Side-chain substitutions in an antibody Fv against a bacterial SmpA/OmlA domain lipoprotein

The starting design is an antibody Fv with no settled predicted position on its target, a bacterial lipoprotein SmpA/OmlA domain-containing protein, so its contacts cannot be assigned. Every structure and every effect on binding here is computed, not measured.

Target: MKRLLMALPLVFIVGCSGFATKTEGTKIKKESVLQIEPGTTTRQMIIDEFGEPSSVKTENGTEKMTYIFKEKKTPSYLGGLVENETRSKEETKTLEVTISDDVVRTFRFKSAEE

Starting design: VH: QVQLVQSGAEVKKPGSSVKVSCKASGGTFSDYIIHWVRQAPGQGLEWMGGILLIFDKIDYNQRFKGRVTITADESTSTAYMELSSLRSEDTAVYYCARDHDEYVGSGILAYWGQGTLVTVSS VL: DIVMTQTPLSLSVTPGQPASISCRSSQSRVNKYLYLFIHWYLQKPGQSPQLLIYFTSTRASGVPDRFSGSGSGTDFTLKISRVEAEDVGVYYCMQSLRLPPTFGQGTKLEIK

The predicted pose of the binder on its target:
């Protein structure tokens, strides 16, 4: 009888040479956003694809679900022992999905760098 | 204070091309869809296509795909619509329009340019 | 393509009286969400179209409350409770649920 193999995570040291990478939130895949179809994509399909939103605001029977993903790269030296915070860069990606009657009414995707 | 300012009127001969510009101000240009809508004299409104730069996505009305090319230049916040192989029935006012501030992708044409008259005559 | 049919195509109204414009979808099997994608525009004489109502019933910024929209299924209505001289122009409904977005033929509103 074959045992069911558990999927083991492939551990990669994720980080470009010379950077420490810190992330916050769930990565928002651009190709997944492009598959959102207003009038067809349901609220549950958004949750299944993007997970729990970072925030939810309800106004006039409309639900606005916001997903925020931040990635900060800080120059580092000596295998990550020393970091230069003054040279760090942060990218924020935001997906706002407006839901009415359990279906996507509209969405907005933004990308900003600091 | 969103504004859409279009290029001036043009007179064209059949078989030629026209390129209409639409300069947008107010807001982040790449975050919104710029739509193109035309109106023949005494007629209704007809959607031609739209562009959303943040995704490099362009959609065309099938009626115009093959004759219409929509482009945009983020550095100047300007969208362009080029219509080729012009015919007399292409005489119309061509409008650009932008999505609502909050409801991008829903087809709410919240802001409109002043229109560009293109006259095709022999 | 979804065809949006407006009735009447023209309308002559005494100032202060109500007006009503109907917009109907050609789809025999309507997506129940069509009402989330119905918008209304007014094109005043010599002007560009301007957004009046979106999502069937939400007034755009600056639009007087004498304008209202309603509807469901395939049938949508724009109402003006008391017509004023500034309301003259052509009214268009629009669906944005399916590509390509399509407009009704327009309803010309005139003052008697």
């Amino acid at each position: 009888m074959k045992r069911l193999l558990m999927a083991l995570p492939l551990v990669f040291i994720v980080g470009c040479s010379g950077f420490a990478t810190k992330t916050e939130g769930t990565k928002i895949k651009k190709e997944s956003v492009l598959q959102i179809e207003p009038g067809t994509t349901t609220r549950q399909m958004i949750i299944d694809e993007f997970g729990e939103p970072s925030s939810v605001k309800t106004e006039n029977g409309t639900e606005k679900m916001t997903y925020i993903f931040k990635e900060k790269k800080t120059p580092s030296y000596l295998g990550g022992l020393v970091e230069n915070e003054t040279r760090s860069k942060e990218e924020t990606k935001t997906l706002e999905v407006t839901i009415s009657d359990d279906v996507v009414r509209t969405f907005r995707f933004k990308s900003a760098e600091e | 204070q969103v504004q859409l300012v279009q290029s001036g009127a043009e007179v064209k001969k059949p078989g030629s091309s026209v390129k209409v510009s639409c300069k947008a101000s107010g807001g982040t240009f790449s975050d919104y869809i710029i739509h193109w809508v035309r109106q023949a004299p005494g007629q209704g409104l007809e959607w031609m296509g739209g562009i959303l730069l943040i995704f490099d996505k362009i959609d065309y009305n099938q009626r115009f795909k093959g004759r219409v090319t929509i482009t945009a230049d983020e550095s100047t916040s300007t969208a362009y619509m080029e219509l080729s192989s012009l015919r007399s029935e292409d005489t119309a006012v061509y409008y650009c329009a932008r999505d609502h501030d909050e409801y991008v992708g829903s087809g709410i044409l919240a802001y409109w340019g002043q229109g560009t008259l293109v006259t095709v005559s022999s | 393509d979804i065809v949006m049919t407006q009735t009447p195509l023209s309308l002559s109204v005494t100032p202060g009286q109500p007006a009503s414009i109907s917009c109907r979808s050609s789809q025999s099997r309507v997506n129940k969400y069509l009402y989330l994608f119905i918008h209304w525009y007014l094109q005043k004489p010599g002007q560009s179209p301007q957004l009046l109502i979106y999502f069937t019933s939400t007034r755009a910024s600056g639009v007087p409350d004498r304008f209202s929209g309603s509807g469901s299924g395939t049938d949508f209505t724009l109402k003006i409770s008391r017509v004023e001289a500034e309301d003259v122009g052509v009214y268009y409904c629009m669906q944005s649920l399916r590509l390509p977005p399509t407009f009704g033929q327009g309803t010309k509103l005139e003052i008697k």

HC and LC mark the binder's heavy and light chains, and numbering runs sequentially along each chain. Each mutant is built on the incumbent, the best design so far, and compared with it.

LC F55M replaces a CDR-L2 phenylalanine, whose partners are unknown, with flexible methionine. The substitution is expected to weaken binding. The mutant has no reliable placement either, so contacts cannot explain the drop.

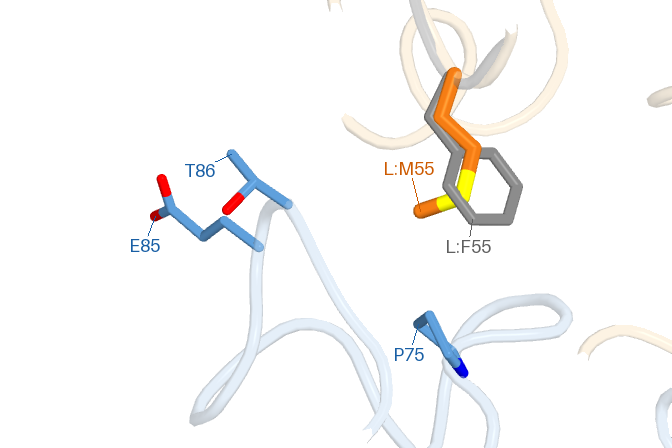
LC F55M near target P75, E85 and T86, with the old binder overlaid on the new pose (old side chain gray, new one orange, target residues blue). Dashes in these pictures mark polar contacts in a single prediction; some don't hold up in repeat predictions, and the text doesn't count them.

LC Y35S keeps a hydroxyl in CDR-L1 but removes the ring that carries it. If it is engineered into this binder, the target is predicted to find it a looser partner. Docking stays uncertain, though serine may simply lack tyrosine's reach.

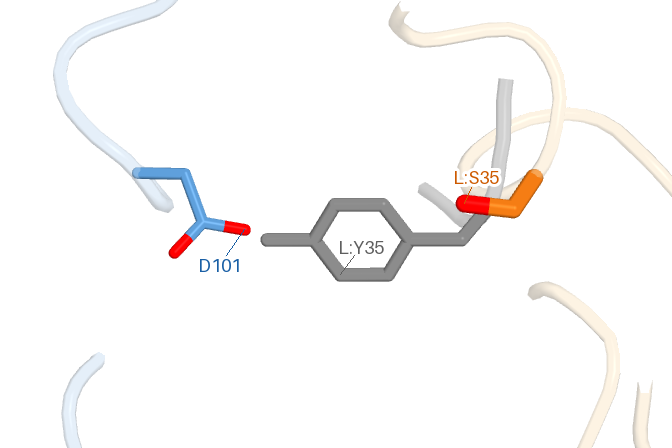
LC Y35S beside target D101.

LC F37V trades another CDR-L1 ring for a small, branched side chain. The computed verdict is a loss. No dependable contacts emerge, and reduced hydrophobic surface is only a guess at the cause.

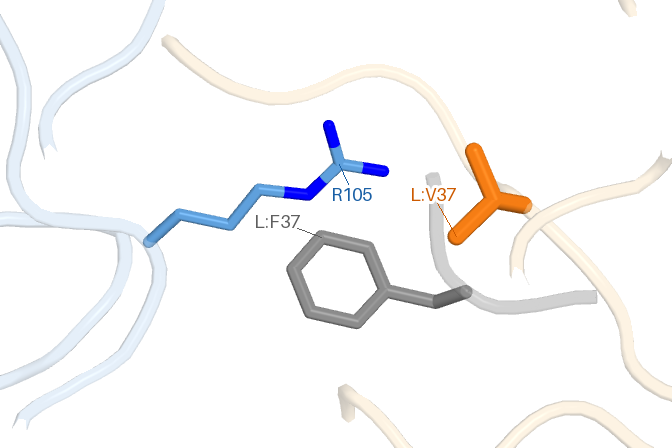
LC F37V near target R105, with the old binder overlaid on the new pose.

HC F55D puts a carboxylate in place of a CDR-H2 phenylalanine. Predicted affinity decreases relative to the incumbent. The pose remains unresolved, but a charge would be costly if this position faces a nonpolar surface.

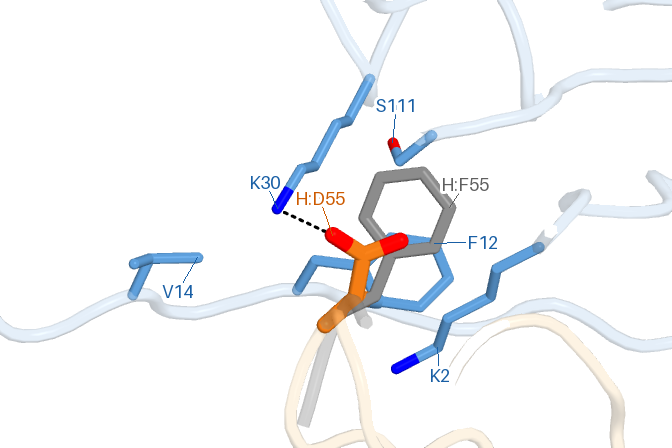
HC F55D with target K2, F12, V14, K30 and S111, the old binder overlaid on the new pose.

LC Y33F removes just the hydroxyl from a CDR-L1 tyrosine. Modelled binding is worse than that of the incumbent. The hydroxyl may be useful, although there is no trustworthy pose to show how.

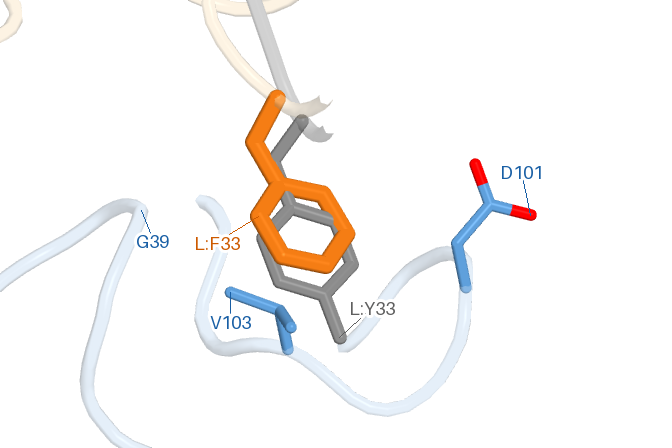
LC Y33F with target G39, D101 and V103.

HC S106F swaps a small polar CDR-H3 residue for a bulky aromatic one. If it is introduced, binding is predicted to weaken. The Fv still has no clear seat, so crowding and loss of the hydroxyl both remain possible causes.

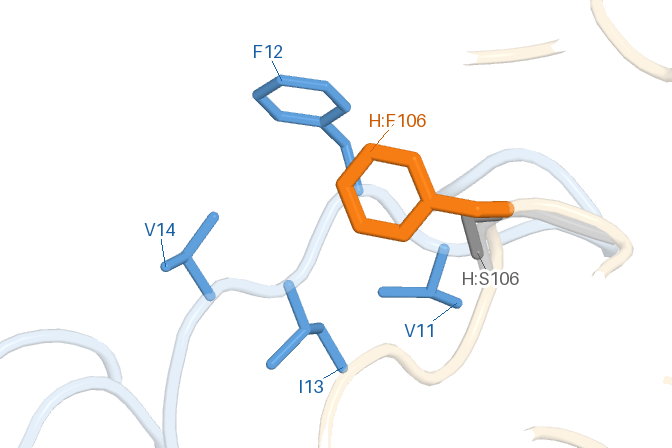
HC S106F near target V11, F12, I13 and V14, with the old binder overlaid on the new pose.

HC D31N neutralizes a CDR-H1 aspartate with no assigned partner. It is expected to leave binding about as is, so the starting design stays. This mutant does settle on the target, with HC N31 against target K110, but that brings no clear advantage.

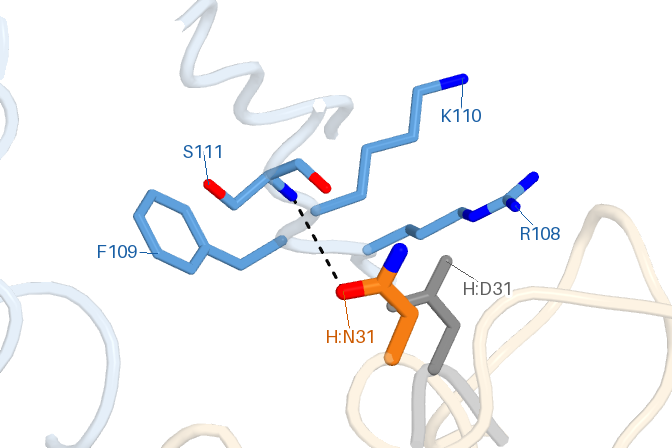
HC D31N with target R108, F109, K110 and S111.

HC V104P replaces a CDR-H3 valine with proline. With this substitution, the target is expected to find the Fv a looser partner. Its contacts are uncertain. Proline restricts the backbone and removes an amide hydrogen, and either could matter in this loop.

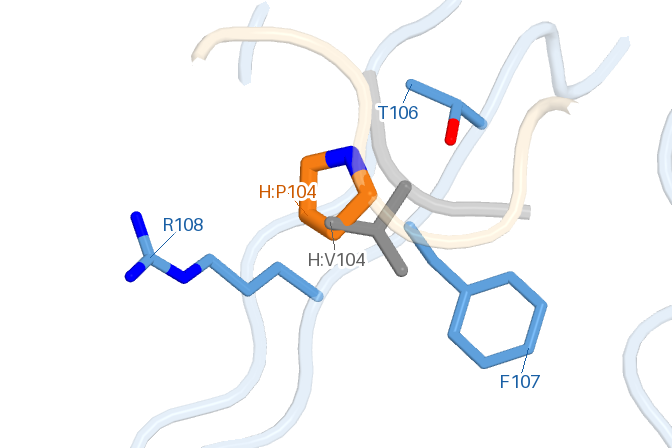
HC V104P beside target T106, F107 and R108.

HC E102Q turns a CDR-H3 acid into its amide. The computed verdict is neutral, and the substitution is not kept. HC Q102 only grazes target T106, which suggests a peripheral position where charge matters little.

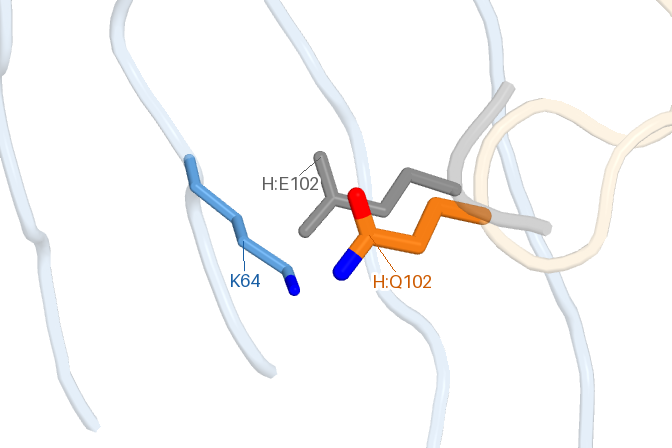
HC E102Q with target K64.

HC D31Y puts a large aromatic side chain in place of the CDR-H1 aspartate. Predicted affinity falls below the incumbent's. No reliable pose results. Since asparagine is tolerated, bulk seems a likelier problem than lost charge.

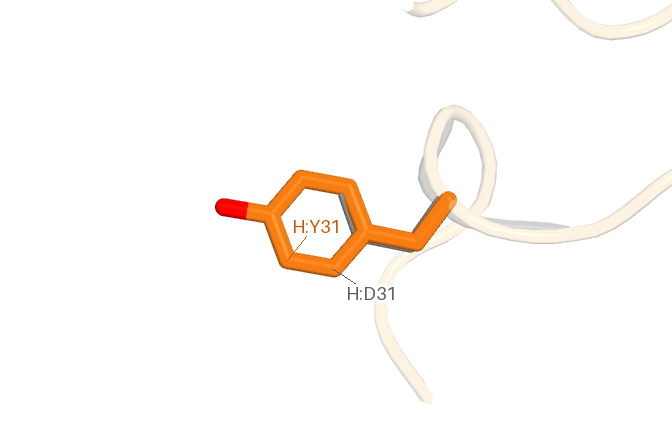
HC D31Y, with the old binder overlaid on the new pose and no target residue close enough to draw.

HC F55L exchanges the CDR-H2 ring, still without known partners, for a smaller aliphatic group. Modelled binding is far better than that of the incumbent, and this mutant takes over. HC L55 nestles against target V33 and L34 on a helix and F109 on a strand. That hydrophobic patch plausibly fits leucine better than a rigid ring, and would offer aspartate nothing.

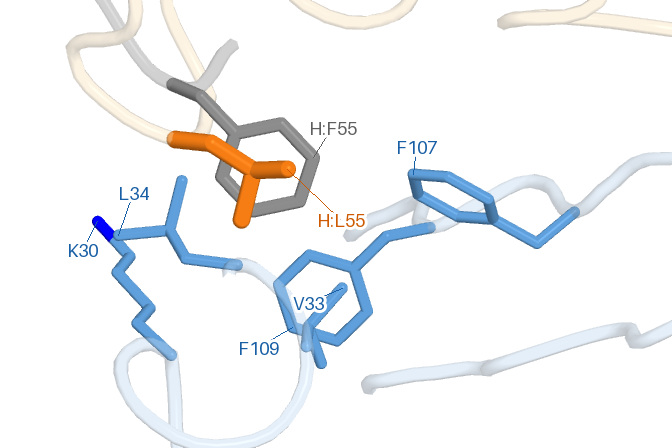
HC F55L among target K30, V33, L34, F107 and F109.

HC L55Y replaces the leucine touching target V33, L34 and F109 with tyrosine. If it is introduced, binding is predicted to weaken sharply. The defined pose disappears. With phenylalanine and tyrosine both well behind leucine, the patch appears to select for shape as well as hydrophobicity.

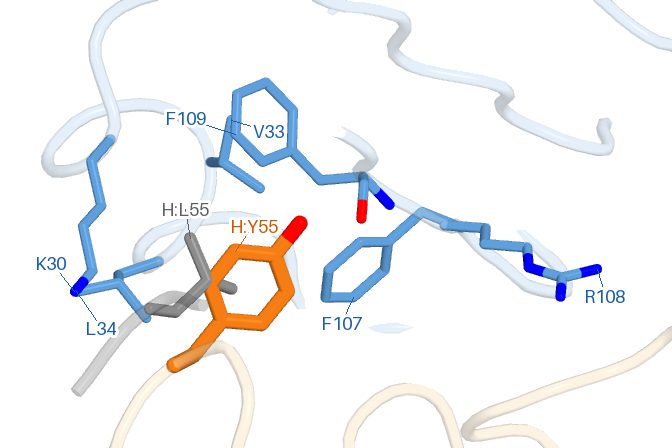
HC L55Y with target K30, V33, L34, F107, R108 and F109.

HC S106I changes a serine that, in the incumbent, hydrogen bonds to target T106 and the backbone of target R105. The substitution is expected to weaken binding. Isoleucine makes no lasting contact with the target. Together with the phenylalanine result, this suggests that larger hydrophobic groups suit the position poorly.

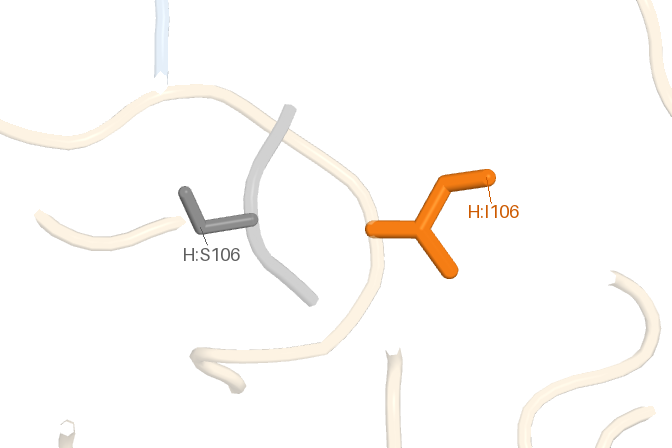
HC S106I, with the old binder overlaid on the new pose and no target residue near enough to show.

HC D31E adds a methylene to the aspartate resting against target K110. If it is engineered in, the target is predicted to find the Fv a tighter partner, so it joins HC F55L in the incumbent. HC E31 keeps that contact and adds a salt bridge to target R108. Charge with enough reach is the likely reason, since aspartate is shorter and asparagine and tyrosine are neutral.

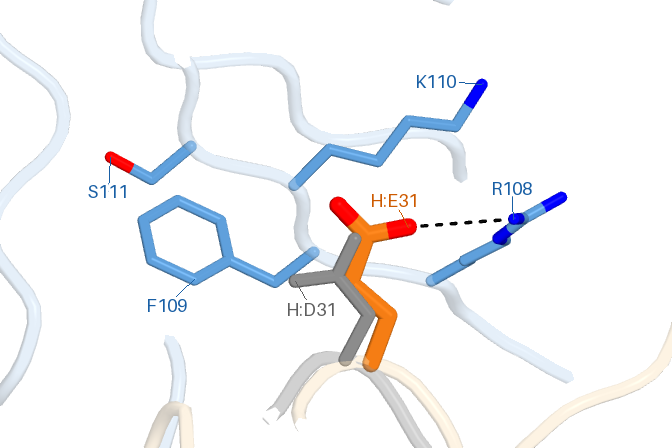
HC D31E beside target R108, F109, K110 and S111.

HC Y103E substitutes glutamate for a CDR-H3 tyrosine lying against target T106. The computed verdict is a gain, and the substitution is carried forward. HC E103 still touches target T106, now hydrogen bonds to it, and forms a salt bridge with target R105. Elsewhere, the HC V104 backbone loses its hydrogen bond to target T106, and HC S106 loses its bonds to target R105 and T106. The new interactions apparently outweigh those losses.

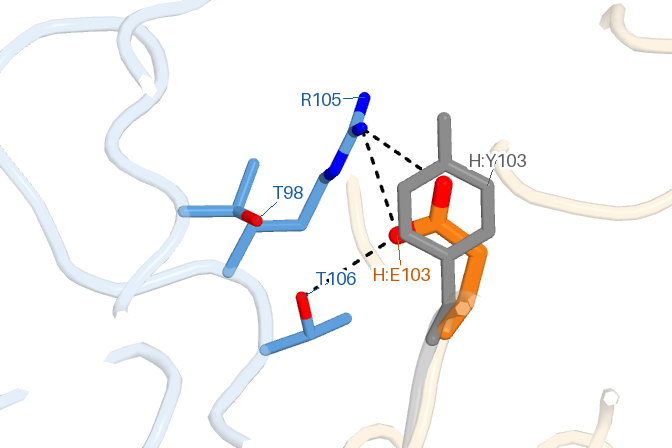
HC Y103E with target T98, R105 and T106.

HC T28I adds hydrophobic bulk at a CDR-H1 position with no persistent target contact. Predicted affinity roughly matches that of the incumbent, which stays. Isoleucine finds no steady partner either, so the position probably lies outside the interface.

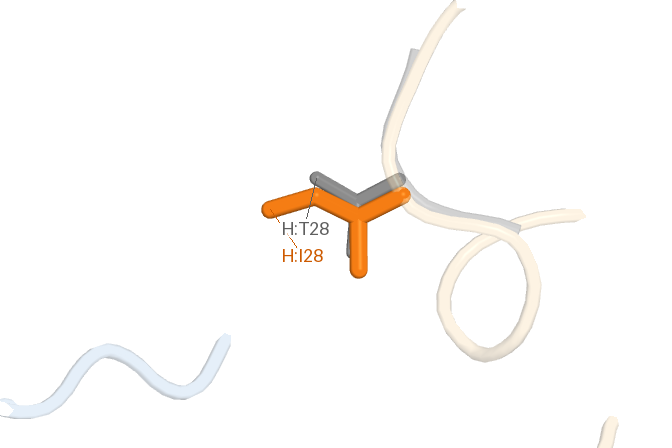
HC T28I, with no target residue close enough to draw.

LC L36V shortens a CDR-L1 leucine that sits against target S100 and R105. Modelled binding is far worse than that of the incumbent. Valine retains target R105 but loses S100, and LC Y35 loses its hydrogen bond to target D101. A new bond from the HC I54 backbone to target K30 does not compensate. The shorter, beta-branched residue may shift how the whole Fv sits.

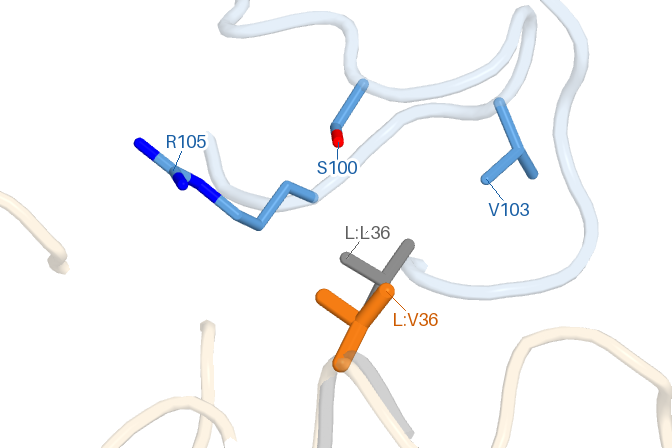
LC L36V near target S100, V103 and R105.

The best design overall carries HC D31E, HC F55L and HC Y103E. It has a confidently modelled interface and is predicted to bind far better than the start.

Final design: VH: QVQLVQSGAEVKKPGSSVKVSCKASGGTFSEYIIHWVRQAPGQGLEWMGGILLILDKIDYNQRFKGRVTITADESTSTAYMELSSLRSEDTAVYYCARDHDEEVGSGILAYWGQGTLVTVSS VL: DIVMTQTPLSLSVTPGQPASISCRSSQSRVNKYLYLFIHWYLQKPGQSPQLLIYFTSTRASGVPDRFSGSGSGTDFTLKISRVEAEDVGVYYCMQSLRLPPTFGQGTKLEIK

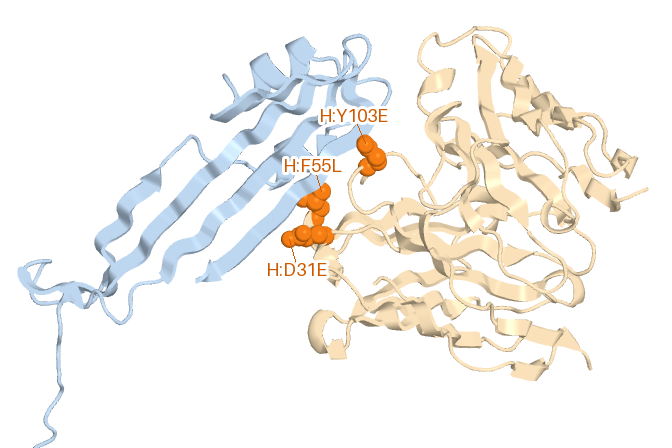
The final complex, with the target pale blue, the binder pale orange and side chains that differ from the start as orange spheres.

The predictions favor a binder that combines a well-fitted hydrophobic contact with acids that reach the target's basic residues. Leucine at HC 55, against target V33, L34 and F109, gives the largest predicted gain. Around it, HC I54 lies along target F109 to S111, HC D56 pairs with target K30, and HC K57 touches target L34. Glutamates at HC 31 and HC 103 form salt bridges with target R108 and R105, respectively. HC Y32 and the HC D101 backbone also hydrogen bond to target R108, while HC V104 bonds backbone to backbone with target F107, an arrangement proline could disrupt.

On the light chain, the predictions favor keeping the large side chains. LC Y33 covers target D101 and V103, LC Y35 hydrogen bonds to target D101, and LC L36 reaches target S100 and R105. LC F37 meets target P38, G39 and R105, and LC F55 also rests on that arginine. These contacts may explain the early light-chain losses, although those mutants come from a design with an uncertain pose.

The changes to avoid, by the same predictions, are an aromatic ring or aspartate at HC 55, tyrosine at HC 31, proline at HC 104, bulky hydrophobic replacements for HC S106, and trimming of the light-chain contacts, above all LC L36.